Designing a minibinder for a Pseudomonas DUF1652 protein

The surface that the binder covers is formed by two target helices and their adjoining loops, with hydrophobic side chains in the middle and polar ones around the edge. The target is a DUF1652 domain-containing protein from Pseudomonas, and the binder is a helical chain of 72 residues.

Target sequence: MLSHLELRHLFESAFLPTECKCTVSSDRTISIQLINPRTRKVEVSRSAVPISGLTSSRAIANLVAELKEELRIWPIAHQDLRHNRR

Starting binder: SELEKQFEKIRKSNLTLEEKEALFPMQLVLAGILNGDDDKDFLRKIIRQTMKKNPDNKDIQAFLKKMEEKIQ

Co-folded model of the target and the binder:
């Protein structure tokens, strides 16, 4: 069983270079904000995620994959342009 | 906790961008092993994908080979 700190570290490492702010609430949920490092704007936000659903590596990886896909589909609320085209 | 100490040790290493991108899958695999995750096929998949992405990084290779042994 992962501690709240371990969960936070996992999510914060999952989206680099995109910054992830992971906040644990007293109701045993987490909220996850993916922040564009250049504009400082929140690109994706997910709230009230029950920690009880994040007890397996697959469950955690699935949520990370969902959030990454949201970043890819909606990269452009404000044209979050990657000037480096590589 | 032991898991937390392992995460901090990895996180505090002076890492390249490529190595920072490997942090999540490496930490995910370690957490799965230490917490007795029974989805071993998934952990092996993550191990193989991460090793494939970082073929020249000896530290990543060694870490993941050890994790793969523990899953067996």
């Amino acid at each position: 069983m992962l501690s709240h700190l371990e969960l936070r570290h996992l999510f914060e490492s999952a989206f680099l270079p995109t910054e992830c702010k992971c906040t644990v609430s007293s109701d045993r949920t987490i909220s996850i904000q993916l922040i564009n490092p250049r504009t400082r704007k929140v690109e994706v936000s997910r709230s009230a995620v029950p920690i009880s659903g994040l007890t397996s590596s697959r469950a955690i990886a699935n949520l990370v994959a969902e959030l990454k896909e949201e970043l890819r589909i909606w990269p452009i609320a404000h044209q979050d342009l990657r000037h480096n085209r590589r | 906790s032991e898991l937390e100490k392992q995460f901090e040790k990895i996180r505090k290493s002076n890492l390249t961008l490529e190595e920072k991108e490997a942090l999540f899958p490496m930490q995910l695999v370690l957490a799965g092993i230490l917490n007795g995750d029974d989805d071993k096929d998934f952990l092996r998949k993550i191990i193989r994908q991460t090793m494939k992405k970082n073929p020249d990084n000896k530290d990543i290779q060694a870490f993941l080979k050890k994790m793969e042994e523990k899953i067996q």

None of these binders has been made or assayed, so every structure and outcome is computed. Each mutant is built from, and compared with, the working design, meaning the best so far.

Problem 1. The binder's Phe24, in its second helix, rests on the target's Leu10, Ser13, Ala14, Ile60 and Val64. Its loop residue Asp39 forms a salt bridge with the target's Arg58. Is asparagine in place of Phe24, with tyrosine in place of Asp39, predicted to help or hurt?

Solution. It hurts badly, and no reliable bound structure emerges. Losing either the hydrophobic ring or the charge pair could be responsible. The starting design stays.

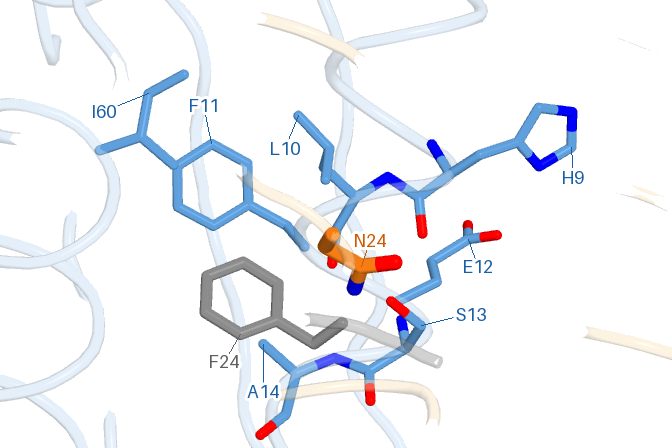
Asparagine in place of Phe24, overlaid on the earlier pose near Leu10, Ala14 and Ile60, with the old side chain gray, the new one orange and target residues blue. Throughout, dashed lines are the polar contacts of just the one model drawn; the discussion ignores those that don't recur across predictions.

Problem 2. The binder's Phe42, in its third helix, lies against the target's Ser57, Arg58 and Ala61. How do glycine in place of Phe42 and aspartate in place of Phe24 affect recognition of the target?

Solution. Predicted recognition suffers greatly, and the binder's placement is uncertain. Aspartate would put a charge on a hydrophobic patch, while glycine offers no side chain and tends to weaken helices. Either could be costly.

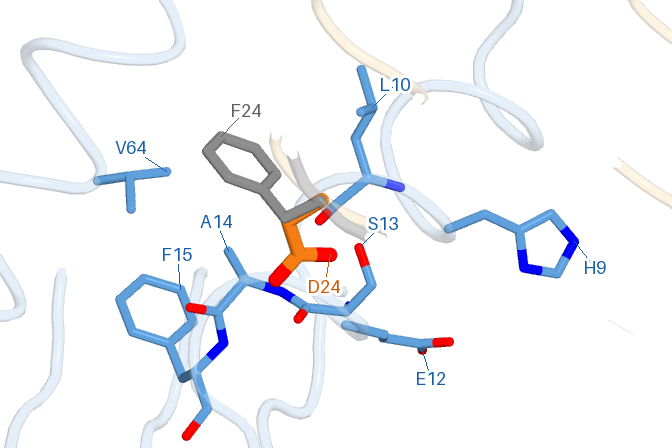
Aspartate in place of Phe24, overlaid on the earlier pose near the target's Leu10, Ala14 and Val64.

Problem 3. Phe63, in the binder's fourth helix, has no lasting contact with the target. Does leucine in place of Phe63 give better affinity than the working design has?

Solution. No, predicted affinity is about equal. Leucine also stays clear of the target, which probably explains the indifference. Phe63 is retained.

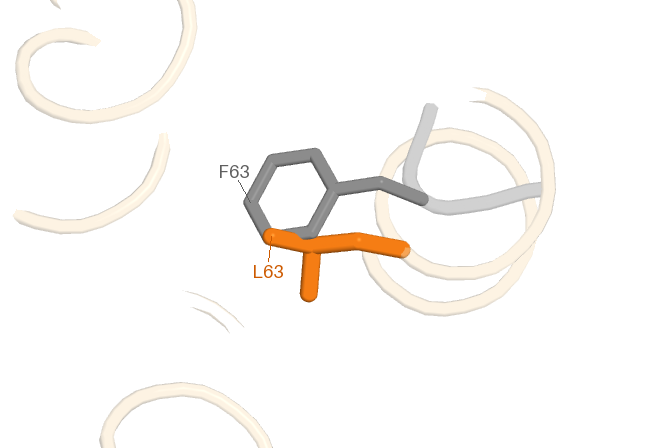
Leucine in place of Phe63, with no target residue close enough to draw.

Problem 4. In the binder's first helix, Leu3 makes no steady target contact and Glu4 just grazes the target's Glu6. Do glutamate in place of Leu3 and methionine in place of Glu4 help or hurt?

Solution. Neither, by prediction. The new side chains do not engage the target, so there seems little to gain or lose. They are not adopted.

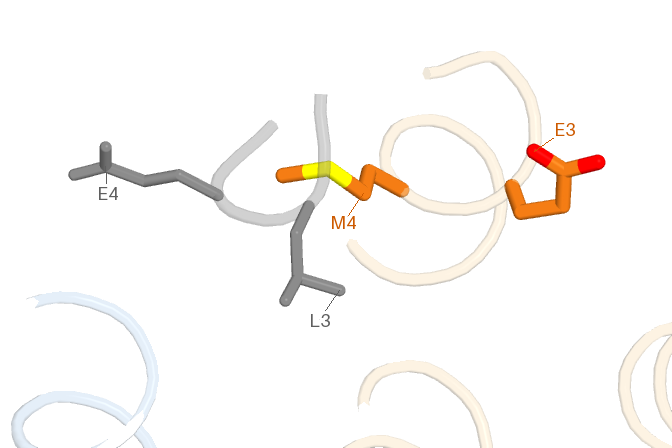
Glutamate in place of Leu3 and methionine in place of Glu4, with the old binder overlaid on the new pose and no target residue within drawing range.

Problem 5. Lys20, in the binder's second helix, brushes the target's Leu16, while Phe24 spans both target helices. What happens to recognition with methionine in place of both Lys20 and Phe24?

Solution. Predicted recognition suffers. Met20 settles against Leu16, and the binder's Leu28 reaches the target's Ala61, but Met24 keeps only Leu10 and Ala14. A flexible chain probably fills this patch less well than a broad ring, though the paired mutation leaves that unproven.

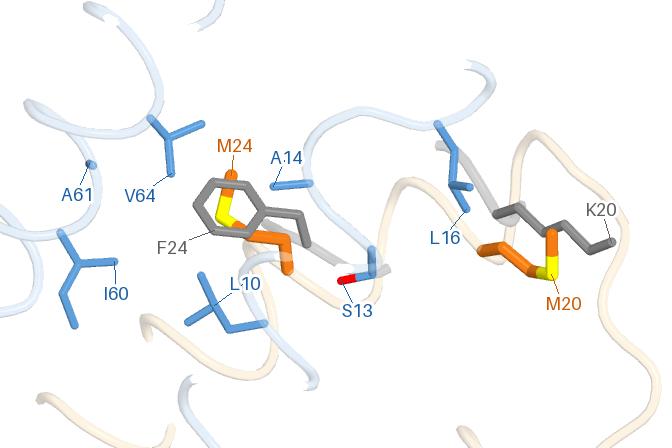
Methionine in place of Lys20 and Phe24, with the target's Leu10, Ala14, Leu16, Ile60 and Val64.

Problem 6. Asn35, in the binder's second helix, lies against the target's Met1 and hydrogen bonds to its backbone. Does histidine in place of Asn35 improve affinity?

Solution. Yes, predicted affinity is better. His35 leaves Met1, rests on the target's Leu2 and hydrogen bonds to its Glu6. Elsewhere, the binder's Phe7 meets the target's His9, and the binder's Ala31 loosens from Leu2. Histidine's flat, polar ring probably suits a spot where hydrophobic and acidic residues adjoin. This mutant becomes the working design.

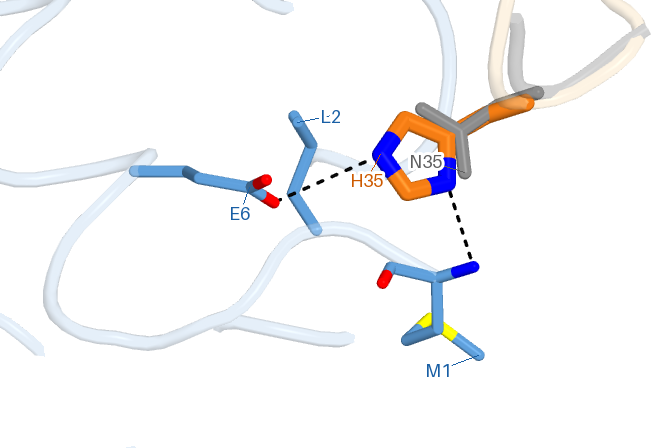
Histidine in place of Asn35, beside the target's Met1, Leu2 and Glu6.

Problem 7. The binder's Ala31, a turn from His35, only skims the target's Leu2, and Lys20 skims its Ser13 and Leu16. Do leucine in place of Ala31 and glutamine in place of Lys20 help or hurt?

Solution. They are predicted to help. Leu31 fits against the target's Leu2, Glu6 and Leu10, while Gln20 has no steady partner. The binder's Gln27 regains Leu10, although its first helix loses contacts with the target's Leu5 and Glu6. Filling the space beside alanine is the likelier benefit, but the mutations are not separated. Both enter the working design.

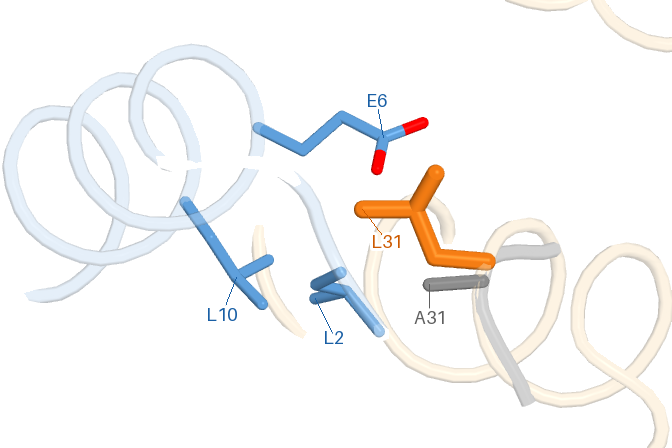
Leucine in place of Ala31, with the target's Leu2, Glu6 and Leu10.

Problem 8. The binder's Glu4 now has no steady target contact. How does methionine in place of Glu4, on its own, affect recognition?

Solution. Predicted recognition looks essentially the same. Methionine finds no partner either, and a hydrophobic side chain presumably adds little without a surface to cover. Glu4 stays.

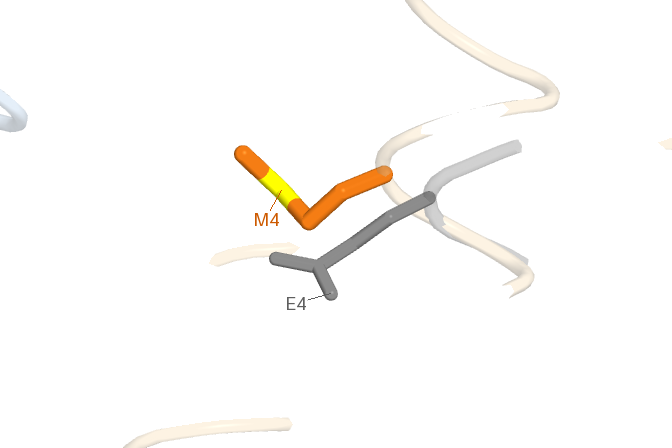
Methionine in place of Glu4, with no target residue near enough to show.

Problem 9. Beside Phe42, which covers the target's Ser57, Arg58 and Ala61, the binder's Leu43 lightly touches Ser57. Do tyrosine in place of Phe42 and tryptophan in place of Leu43 give better affinity?

Solution. No, predicted affinity is poorer. Trp43 lies against Ser57 and hydrogen bonds to it, and the binder's Asp39 presses against Arg58, but Tyr42 loses Ala61. The larger rings may fit less snugly together; added contacts do not guarantee a gain.

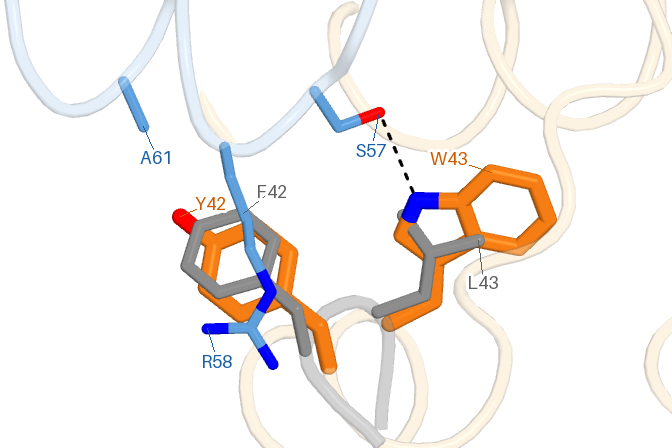
Tyrosine in place of Phe42 and tryptophan in place of Leu43, near the target's Ser57, Arg58 and Ala61.

Problem 10. The binder's Phe24 currently covers the target's Leu10, Ala14, Ile60 and Val64, with Phe42 on Ser57, Arg58 and Ala61. Do methionine in place of Phe24 and threonine in place of Phe42 help or hurt?

Solution. They hurt badly in the prediction. Met24 loses Ile60, and Thr42 keeps only Arg58, with which it forms a hydrogen bond. The binder's Leu28 picks up Ala61, but that apparently cannot replace the coverage of two rings.

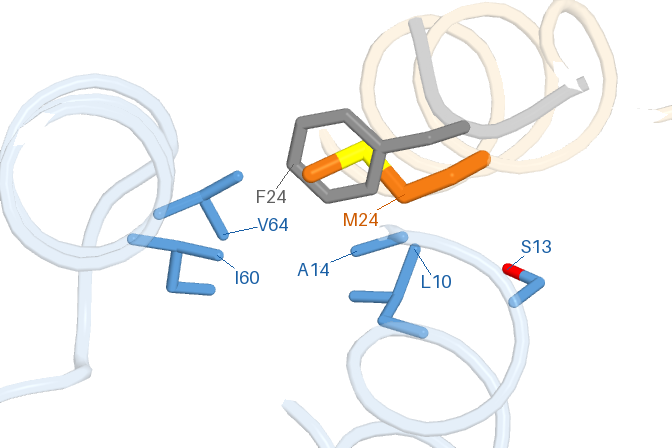
Methionine in place of Phe24, among the target's Leu10, Ala14, Ile60 and Val64.

Problem 11. The binder's Leu31 sits on the target's Leu2, Glu6 and Leu10, and Leu43 grazes Ser57. What do glutamate in place of Leu31 and phenylalanine in place of Leu43 do to recognition?

Solution. Predicted recognition suffers severely, with no dependable bound arrangement. Glu31 would place a negative charge among leucines and beside Glu6, a plausible cause, though the ring at position 43 may contribute.

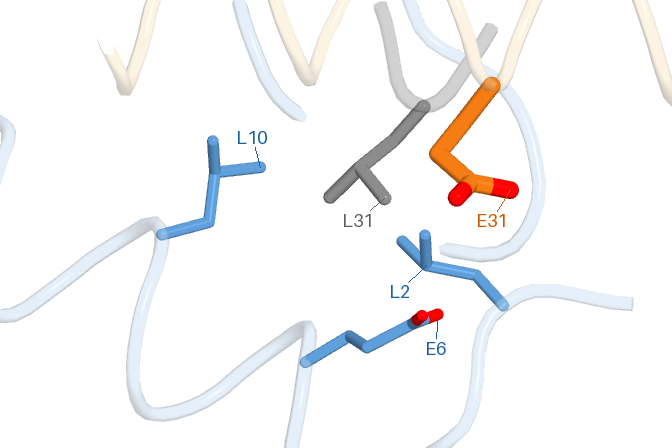
Glutamate in place of Leu31, with the target's Leu2, Glu6 and Leu10.

Problem 12. Ala62, in the binder's fourth helix, makes no lasting target contact. Does glutamate in place of Ala62 raise affinity?

Solution. No, computed affinity is about equal. The added charge stays off the interface, where it likely matters little. The working design is unchanged.

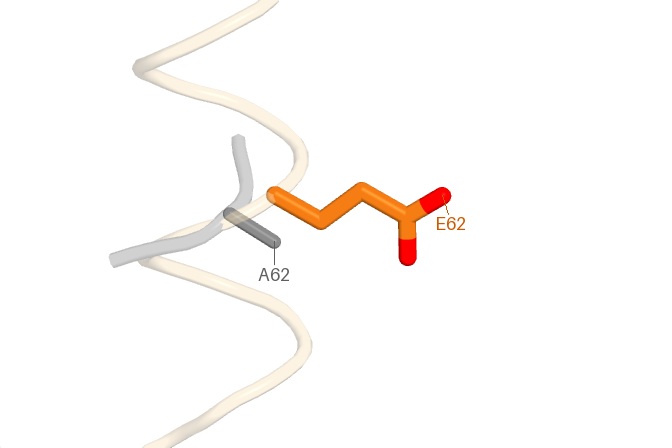
Glutamate in place of Ala62, too far from any target residue for one to be drawn.

Problem 13. In the binder's second helix, Gln27 rests on the target's Leu10, and Glu21 has no steady partner. Do leucine in place of Gln27 and glutamine in place of Glu21 help or hurt?

Solution. They help, as modelled. Leu27 covers the target's His9 as well as Leu10, Gln21 brushes its Leu16, and the binder's Leu17 meets its Pro17. Leucine plausibly extends the hydrophobic face between Phe24 and Leu31, though removing Glu21's charge may also matter. The working design takes both mutations.

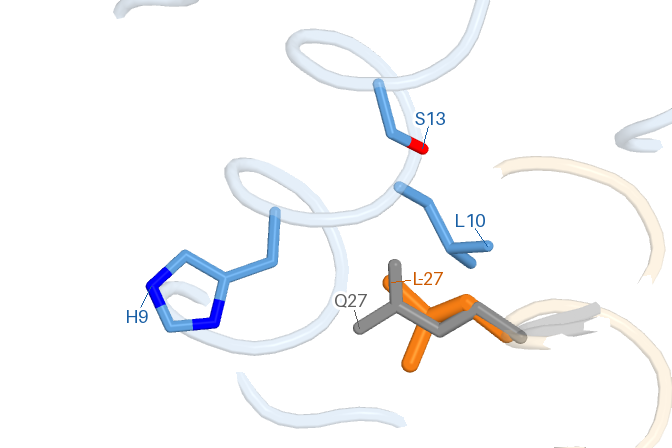
Leucine in place of Gln27, near the target's His9, Leu10 and Ser13.

Problem 14. The binder's Phe24 lies on the target's Leu10, Ser13, Ala14, Ile60 and Val64, and Phe42 on Ser57, Arg58 and Ala61. How does recognition respond to methionine in place of Phe24 with tryptophan in place of Phe42?

Solution. Predicted recognition suffers greatly. Trp42 keeps the same partners, but Met24 loses Leu10 and Ile60. The binder's Leu28 gains Ala61 and a backbone hydrogen bond to Ser57, while Asp37 loses a bond to Ser57 and Leu17 leaves Pro17. Poorer filling at position 24 is again a suspect, though tryptophan's bulk could share the blame.

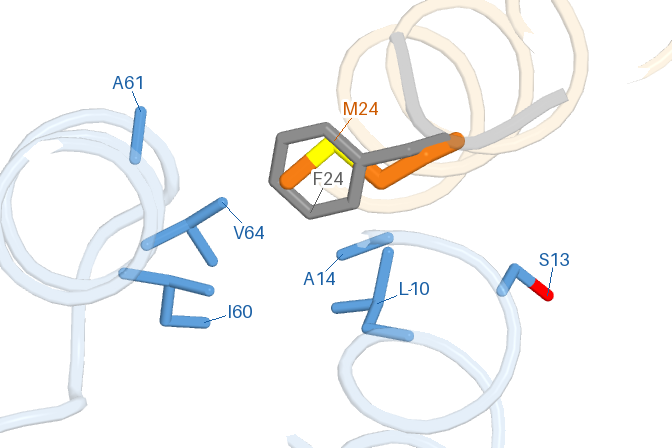
Methionine in place of Phe24, with the target's Leu10, Ser13, Ala14, Ile60 and Val64.

Problem 15. The binder's His35 rests on the target's Leu2 and hydrogen bonds to Glu6. Does arginine in place of His35 give better affinity?

Solution. No, predicted affinity is poorer. Arg35 forms a salt bridge with Glu6, touches Met1 and Leu2, and hydrogen bonds to Met1's backbone. These contacts do not explain the decline; immobilizing a long, flexible side chain may be a cost. His35 stays.

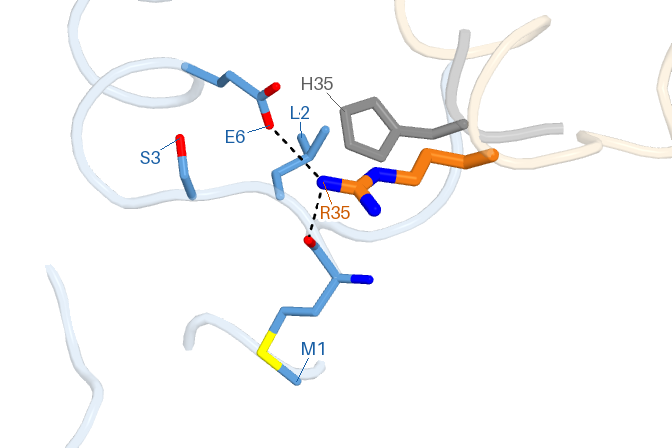
Arginine in place of His35, beside the target's Met1, Leu2, Ser3 and Glu6.

Problem 16. The binder's Asp39 still pairs with the target's Arg58. Does isoleucine in place of Asp39 help or hurt?

Solution. It is predicted to hurt badly, leaving no trustworthy bound pose. This lone mutation shows that the position matters. Isoleucine, like tyrosine earlier, cannot make the salt bridge, and it may also disturb the loop's shape.

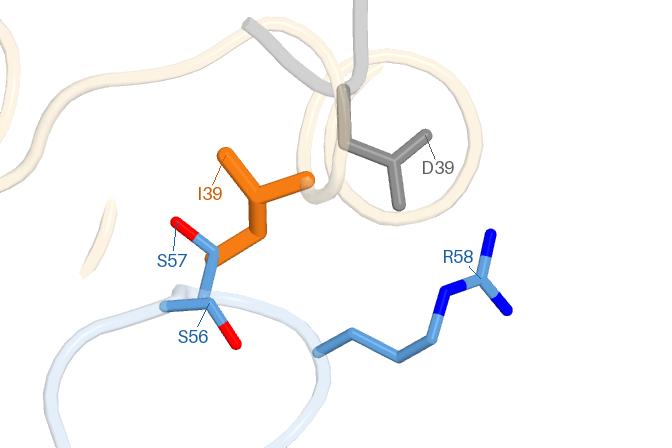
Isoleucine in place of Asp39, overlaid on the earlier pose near the target's Ser56, Ser57 and Arg58.

Problem 17. The binder's loop residue Asp37 hydrogen bonds to the backbone and side chain of the target's Ser57, which Phe42 also touches. How do proline in place of Asp37 and leucine in place of Phe42 affect recognition?

Solution. Predicted recognition suffers greatly. The binder shifts, and neither new residue holds a target contact. Proline cannot reproduce aspartate's bonds and leucine offers less surface than phenylalanine, so either may release this end of the interface.

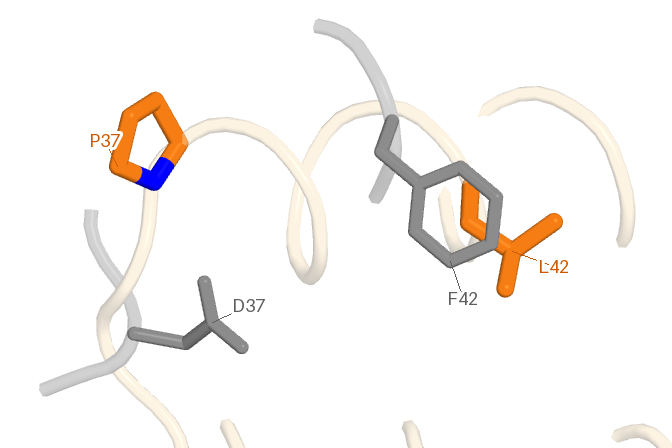
Proline in place of Asp37 and leucine in place of Phe42, with the old binder overlaid on the new pose and no target residue close enough to draw.

Problem 18. Leu28, in the binder's second helix, sits against the target's Leu10, Ser57 and Ile60, while Asp37 bonds to Ser57. Do histidine in place of Leu28 and threonine in place of Asp37 improve affinity?

Solution. No, predicted affinity is far poorer. His28 keeps leucine's partners and adds Ala61 and a hydrogen bond to Ser57's backbone, but Thr37 scarcely reaches Ser57. Losing aspartate's bonds, burying a polar ring, or both could account for it.

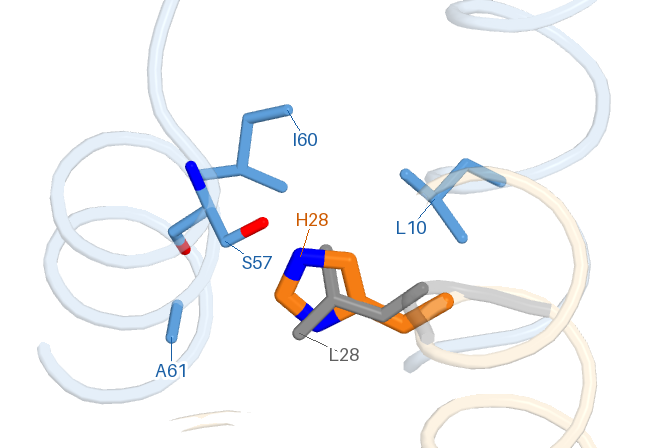
Histidine in place of Leu28, with the target's Leu10, Ser57, Ile60 and Ala61.

The best design overall is the mutant from Problem 13, carrying Gln20, Gln21, Leu27, Leu31 and His35. It is predicted to bind far better than the starting design, and its interface is modelled with confidence.

Final binder: SELEKQFEKIRKSNLTLEEQQALFPMLLVLLGILHGDDDKDFLRKIIRQTMKKNPDNKDIQAFLKKMEEKIQ

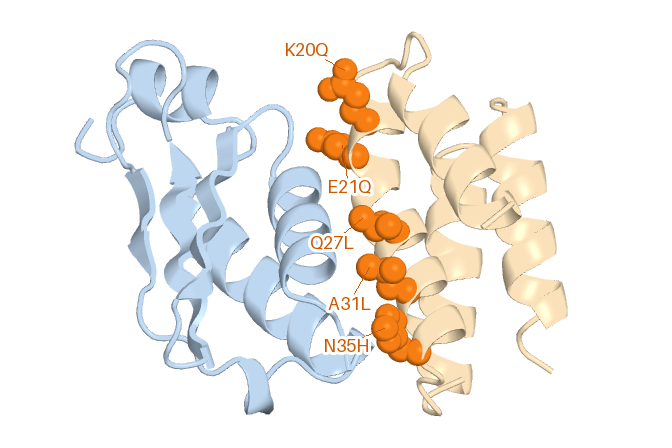
The final complex, with the target pale blue, the binder pale orange and side chains that differ from the start as orange spheres.

The predictions favor a hydrophobic face on the binder's second helix: phenylalanine at 24, spanning the target's Leu10, Ala14, Ile60 and Val64, and leucines at 27, 28 and 31, gathered around Leu10. Phenylalanine at 42 is the preferred cover for Ser57, Arg58 and Ala61. These preferences all rest on paired mutations.

At the edges, they favor histidine at binder position 35, against Leu2 and Glu6, and aspartates at 37 and 39, facing Ser57 and Arg58. Single mutations support the choices at 35 and 39. The changes tried at 3, 4, 62 and 63 make little predicted difference. The predictions advise against charged or polar side chains in the hydrophobic center, replacing either interface phenylalanine, bulky rings at 43, and giving up the loop aspartates.